The target is a DUF721 domain-containing protein from Candidatus Marinimicrobia.

Target sequence: MMKSIKGPLTALLTRLTGPRALIEHEAFHKWREVVGEKIAAVTEPEKIVSGVLYVRVRDHVWRNELMMMSGELVERYRSLMGETVVKKIKFI

Starting nanobody, numbered sequentially along the chain: QVQLQESGGGLVQAGGSLRLSCAASRSLSLSFAMNWYRQPPGMQRELVATIIGLRITEYADSVKGRFTISRDRARNTVYLQMNSLKPEDTGVYYCNANNVLGSSGGKDEYWGQGTQVTVSS

Predicted complex (target, then binder):
Amino acid sequence: MMKSIKGPLTALLTRLTGPRALIEHEAFHKWREVVGEKIAAVTEPEKIVSGVLYVRVRDHVWRNELMMMSGELVERYRSLMGETVVKKIKFI
Amino acid sequence: QVQLQESGGGLVQAGGSLRLSCAASRSLSLSFAMNWYRQPPGMQRELVATIIGLRITEYADSVKGRFTISRDRARNTVYLQMNSLKPEDTGVYYCNANNVLGSSGGKDEYWGQGTQVTVSS
């Protein structure tokens, strides 16, 4: 909640966060392309906030195995998008 | 590139056990599913068992309860423990690795050369 500097600060934050929000939206929708059909079938991306992609996983065995792959998944996002957008993936 | 080498095949009596090994020449990421296939005499190659990561396993119905796949990351090796063997299990057993993530243009699949398993009655 912004109190004493609303107007100008809100406008600045919107400008600074707008392009970032769009590219994060694109990353969110590329999940299936990154992980392939087998993993996509047992997962559901839920949200992306400040470079952290939250992904719901049906059962804890799959969640644990995907956590062990998370470094590779982040790298595939970087490779696909040409820059670092997804910094971390949290499996919930 | 990665070389896969199977071992542990041979001749065994029905009801017996064998343990197959598949050694990889270098470490493969956990994104590679490790698979065992078999080719019975005169038949097509068929999937027998799969392991994804360290604990996600799947088996053909014909071997469930008798075969167990496992993976040792420290030794870059995958095993197939085969118990209660039947003549129908006879065939050439192949190790296979395939990347389950989306393709990025690199080599995504490797095959071993196979090891013979013969189950006599």

All structures and binding effects here are inferred by computation, not observed in experiments.

Q: Does G53S/V100I make this nanobody a weaker binder of the target?

A: No, it is predicted to be a stronger one. In CDR2, G53 only grazes target E65, whereas serine hydrogen-bonds to it. In CDR3, the longer I100 settles against target I39, which valine scarcely reaches. Either could supply the gain. This variant becomes the template, the running best that later rounds build on and are compared with.

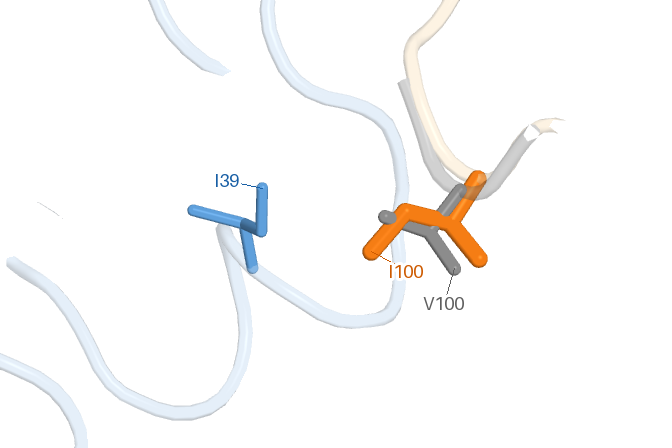
V100I beside target I39, with the old side chain gray, the new one orange and target residues blue. Each close-up shows one of several predicted models, with close polar atoms joined by dashes; the text goes by what most predictions agree on, which may be fewer bonds.

Q: Should I expect S31A/R55Q/I56V/L101V to boost binding?

A: No, expect a steep decline, with no reliable model of the complex. Alanine cannot keep the hydrogen bond from CDR1's S31 to target E72. The valines shorten I56, which rests on target W62 and E65, and L101, which nestles among target V35, E72, L73 and R76. R55 also leans on target E65, so the blame cannot be divided.

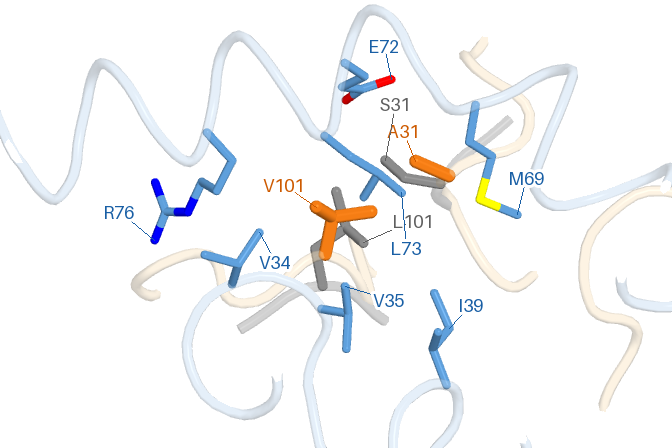
L101V and S31A with target V34, V35, I39, M69, E72, L73 and R76.

Q: Would L30I/S103Y bind better or worse than the template?

A: Worse; predicted binding drops. Binder I30 sits more firmly on target M68 than leucine does, but S103's backbone hydrogen bond to target R76 disappears, and the tyrosine only brushes target E33 and R76. The lost bond may outweigh the added packing.

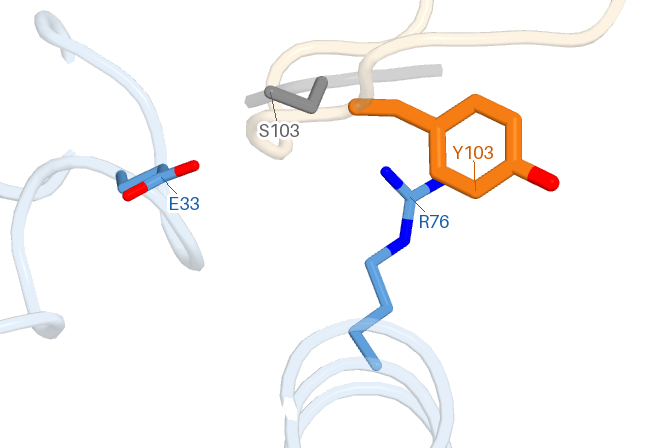
S103Y with target E33 and R76.

Q: Is S53R/G102Y enhancing, neutral or detrimental for affinity?

A: Strongly detrimental in the prediction, which finds no convincing way to dock it. S53 hydrogen-bonds to target E65, and G102's backbone to target R76. Both small residues may occupy spaces too tight for bulky replacements.

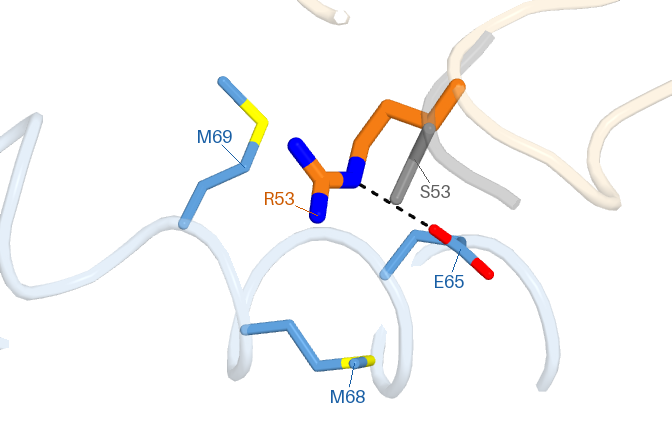
S53R with target E65, M68 and M69.

Q: Is the nanobody a worse binder after R55S/L101W?

A: Yes, it is predicted to bind far worse, and its placement is uncertain. Serine shortens the side chain that lies against target E65. Tryptophan is hydrophobic like leucine, but may be too broad for the space by target V35 and L73.

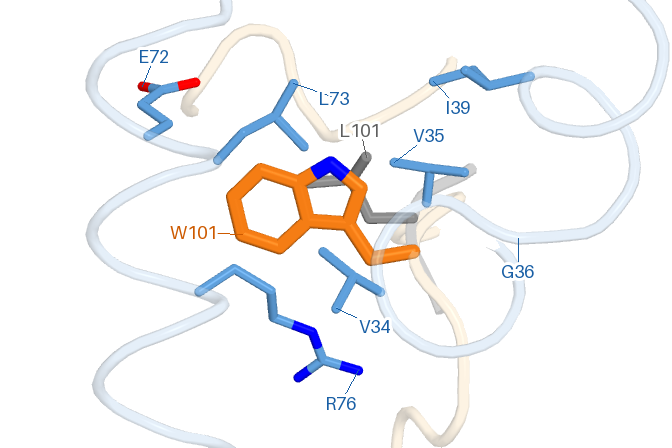
L101W with target V34, V35, G36, I39, E72, L73 and R76.

Q: Does L30F/R55K/I56F/G102S weaken binding?

A: Yes, greatly, by a prediction that yields no dependable complex. L30 has little contact to lose, and lysine keeps R55's charge. Crowding by F56 at target W62, or lost glycine flexibility near target R76, are plausible causes, though neither is isolated.

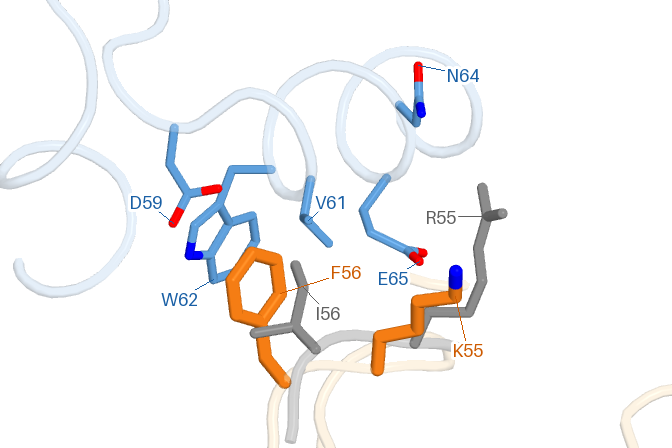
I56F and R55K with target D59, V61, W62, N64 and E65.

Q: Should I expect S53I to boost binding?

A: Yes, a boost is likely. Isoleucine gives up the hydrogen bond to target E65 but lies against target E65, L66 and M69, while binder L101 also reaches that methionine. The added nonpolar contact appears to repay the lost bond. S53I joins the template.

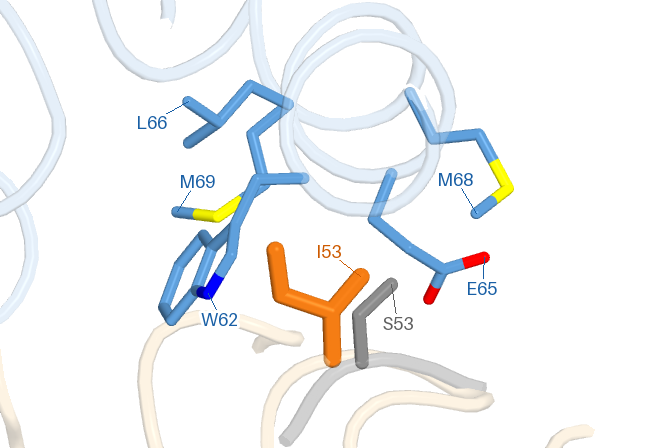
S53I with target W62, E65, L66, M68 and M69.

Q: If I order I56F/L101Y, will it bind better or worse than the template?

A: Much worse, the prediction says, with no trustworthy binding position. I56 rests on target W62 and E65, and L101 on target V35, M69, L73 and R76. Flat, rigid rings may fit these surfaces less well than branched aliphatic chains.

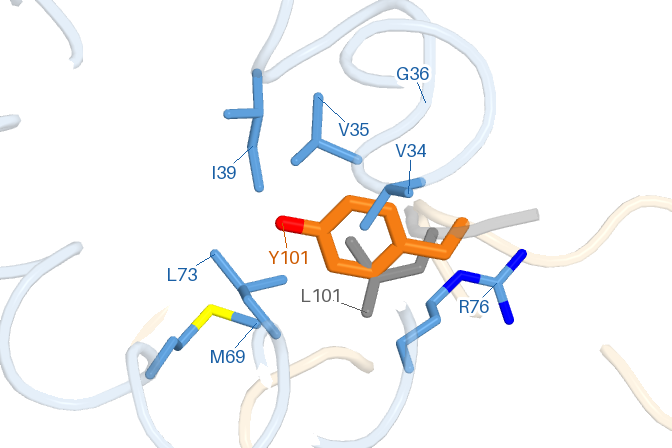
L101Y, with the variant laid onto the earlier design's pose, near target V34, V35, G36, I39, M69, L73 and R76.

Q: How would you classify S31M/I56L/E58D/I100Y: enhancing, neutral or detrimental?

A: Predicted to be severely detrimental, leaving the complex unresolved. Methionine removes the hydroxyl that bonds to target E72, and the shorter aspartate may strain E58's salt bridge with target K38. The side chains touching target W62 and I39 change shape too, so no single cause stands out.

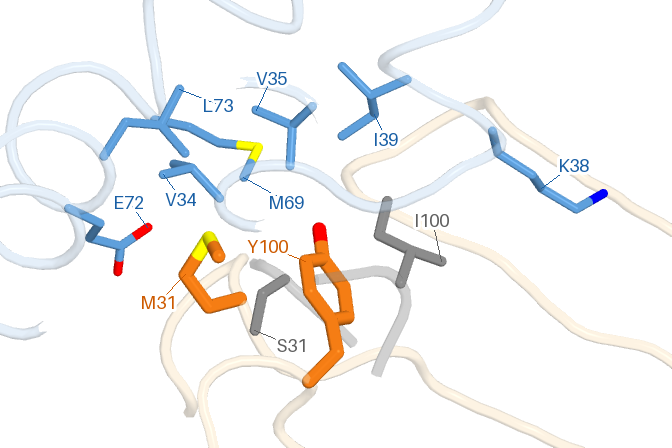
S31M and I100Y with target V34, V35, K38, I39, M69, E72 and L73.

Q: Is the binder worse than the template after L30M/I52Q?

A: Yes, it is expected to bind far worse, and cannot be placed with confidence. L30 only skims the target, while CDR2's I52 presses against target K38 and W62. A polar amide on that aromatic surface is the likelier culprit.

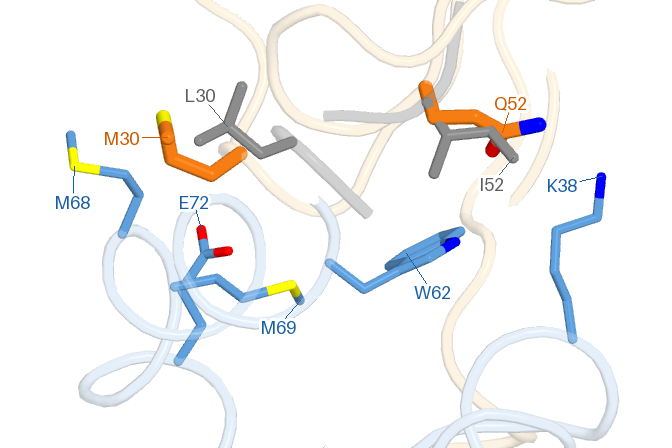
I52Q and L30M with target K38, W62, M68, M69 and E72.

Q: Does L30F alone make for a weaker binder?

A: No, predicted binding is about the same. The ring makes fuller contact with target M68 and M69 than leucine does, yet brings no clear gain. The template keeps L30.

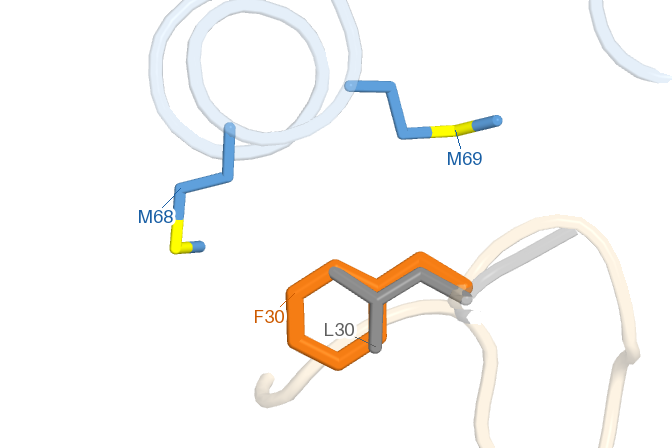
L30F with target M68 and M69.

Q: Should I expect a boost from L54F/I56S?

A: No, expect a sharp decline, with no credible docked structure. L54 touches target M68 and hydrogen-bonds to target E65 through its backbone, which phenylalanine could in principle still do. Serine, however, removes most of the hydrophobic surface I56 offers target W62, which may matter more.

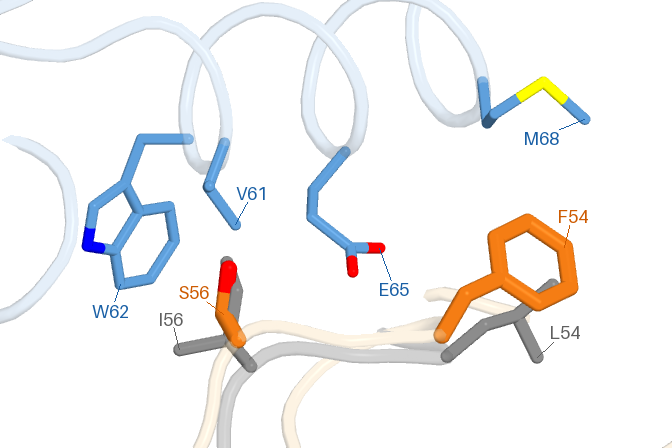
I56S and L54F with target V61, W62, E65 and M68.

Q: Does I53S/S103Y/G106S/D108P bind better or worse than the template?

A: Better; predicted binding improves. S53 regains its hydrogen bond to target E65, and Y103 now rests on target R76. Binder L30 settles on target M68 and G102 bonds backbone to backbone with target V34, while R55's backbone bond to target E65 and L101's contact with target M69 are lost.

S106 and P108 make no lasting target contact but may shape CDR3. Since serine at 53 earlier trailed isoleucine, and S103Y was part of a poorer variant, context seems to matter. All four mutations enter the template.

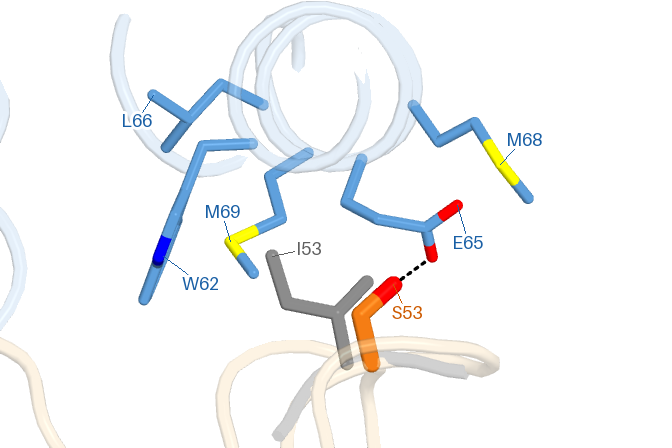
I53S with target W62, E65, L66, M68 and M69.

Q: Is I56V/I100R/L101F/Y103T enhancing, neutral or detrimental?

A: Highly detrimental as modelled, with no well-defined bound arrangement. Arginine brings a charge to hydrophobic target I39, and phenylalanine a ring to target V35 and L73. The side chains against target W62 and R76 both shrink. Any of these could hurt.

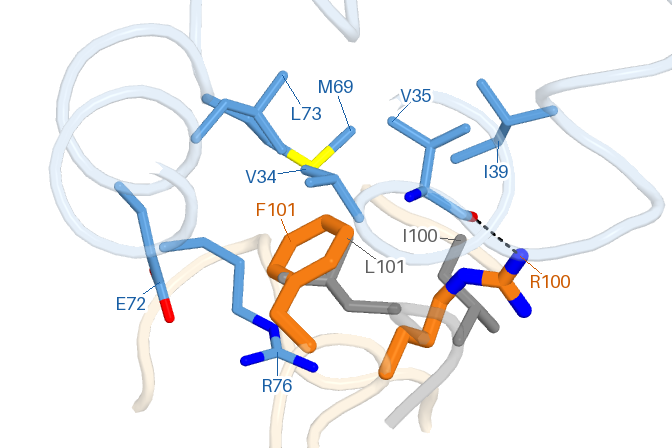
L101F and I100R with target V34, V35, I39, M69, E72, L73 and R76.

Q: Is the nanobody a worse binder after S104P/G105S?

A: No, it is predicted to bind better. Neither original residue holds steady contact, but P104 lies against target R76, while S105 stays clear. Binder Y103 gains backbone hydrogen bonds with target E33, V34 and R76, and G102 loses its bond to that arginine. Proline may stiffen the loop in a useful shape. Both mutations join the template.

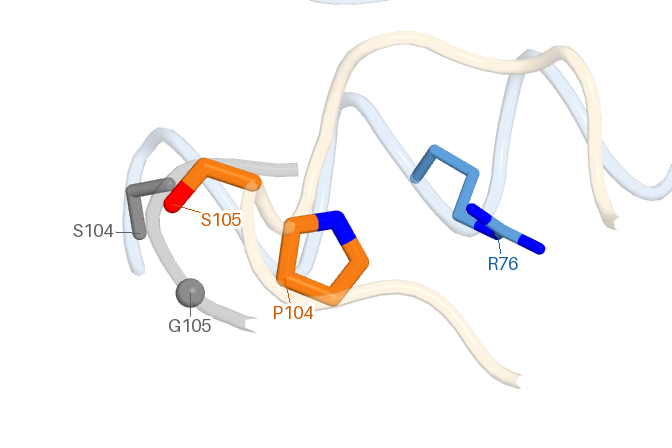
S104P and G105S near target R76, with the old binder laid onto the new pose.

Q: Does S31H/N99Y weaken binding to the target?

A: Yes, computed binding is far weaker. H31 keeps the hydrogen bond to target E72, and CDR3's Y99 adds one to target R76. But binder S29 and L101 lose their hold on target E72, and I100 leaves target I39. The larger side chains seem to displace their neighbors.

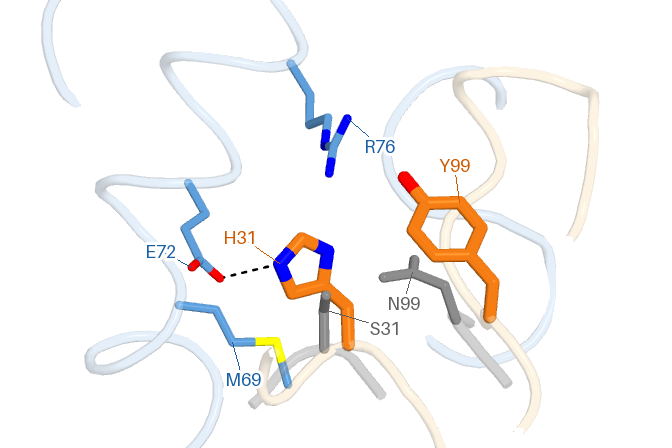
S31H and N99Y with target M69, E72 and R76.

Q: Should I expect I100A/Y103K to strengthen binding?

A: No, expect a large decline. Alanine no longer reaches target I39. K103 keeps a backbone bond to target E33 but loses the tyrosine's bonds to target V34 and R76 and its contact with target S79 and L80. Binder L54 and L101 also slip off target M68 and V35, respectively. New contacts elsewhere, with target V61 and R76, apparently cannot compensate.

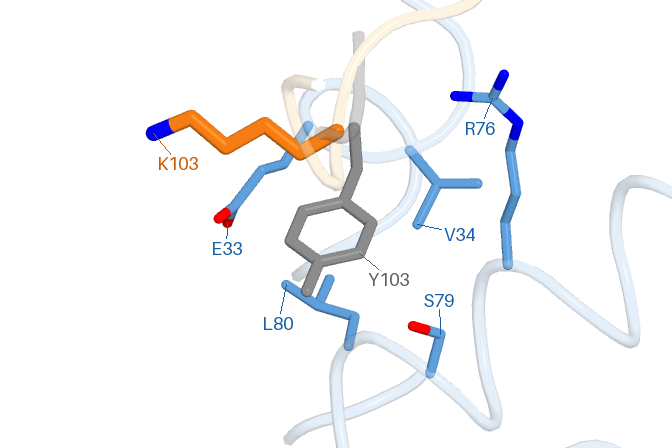
Y103K with target E33, V34, R76, S79 and L80.

Q: Would an L54R/P104A variant bind better or worse than the template?

A: Much worse in the prediction. R54 adds a salt bridge with target E65, and binder N99 a hydrogen bond to target R76. However, A104 hardly reaches that arginine, Y103 loses its backbone bond with target V34, and R55 leaves target E65. Losing proline may loosen CDR3, though the pair is not separated.

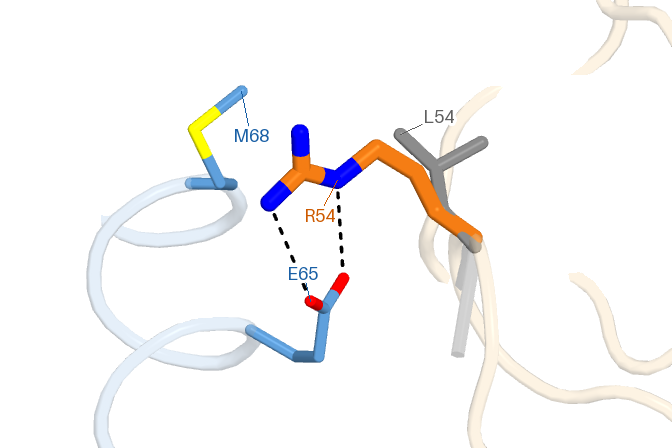
L54R with target E65 and M68.

Q: Is S53T enhancing, neutral or detrimental?

A: Detrimental, by prediction. Threonine touches and hydrogen-bonds to target E65 as serine does, and binder R55 gains a backbone bond there. The contacts do not explain the drop, and the template keeps S53.

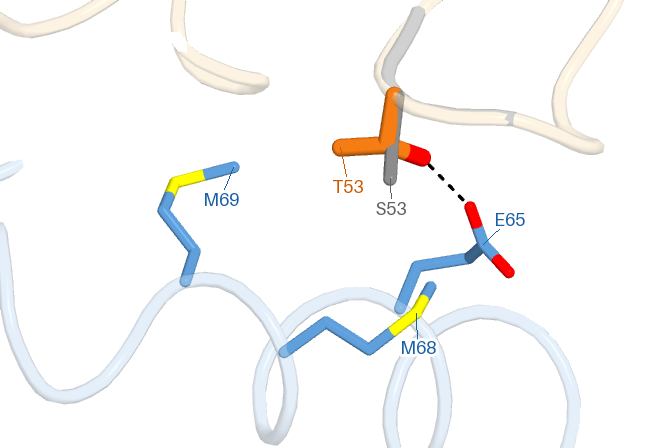
S53T with target E65, M68 and M69.

The best design overall carries G53S/V100I/S103Y/S104P/G105S/G106S/D108P. It has a confidently modelled interface and is predicted to bind far better than the starting nanobody.

Final sequence: QVQLQESGGGLVQAGGSLRLSCAASRSLSLSFAMNWYRQPPGMQRELVATIISLRITEYADSVKGRFTISRDRARNTVYLQMNSLKPEDTGVYYCNANNILGYPSSKPEYWGQGTQVTVSS

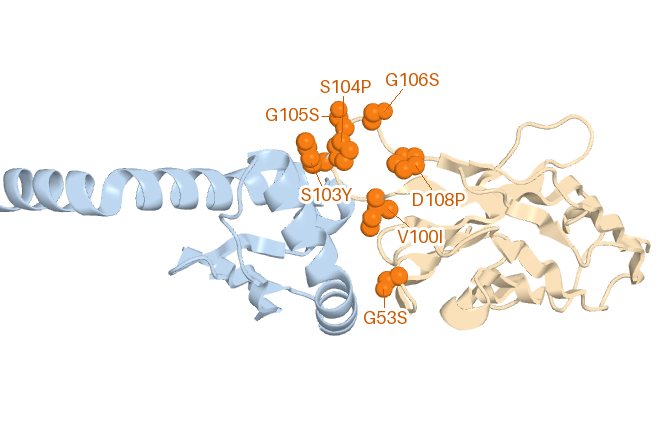
The final complex, with the target pale blue, the binder pale orange and side chains that differ from the start as orange spheres.

The predictions favor a binder that meets this largely helical surface with branched aliphatic side chains: I52 and I56 on target W62, L54 on target M68, I100 on target I39, and L101 by target V35 and L73. Around them, they favor small hydroxyl groups at S29 and S31 for target E72, and an acidic E58 for target K38. Position 53 suits serine or, in an earlier template, isoleucine, but threonine fares worse than serine. In CDR3, the favored G102, Y103 and P104 lay the backbone along target E33 and V34 and set rings against target R76, S79 and L80.

The predictions argue against resizing I56 or L101, replacing S31 or G102, and putting polar or very small residues on the hydrophobic contacts, although that evidence comes from combined mutations. An aromatic ring at position 30 offers no clear predicted benefit, and variants that add a hydrogen bond or salt bridge while losing existing packing fare poorly.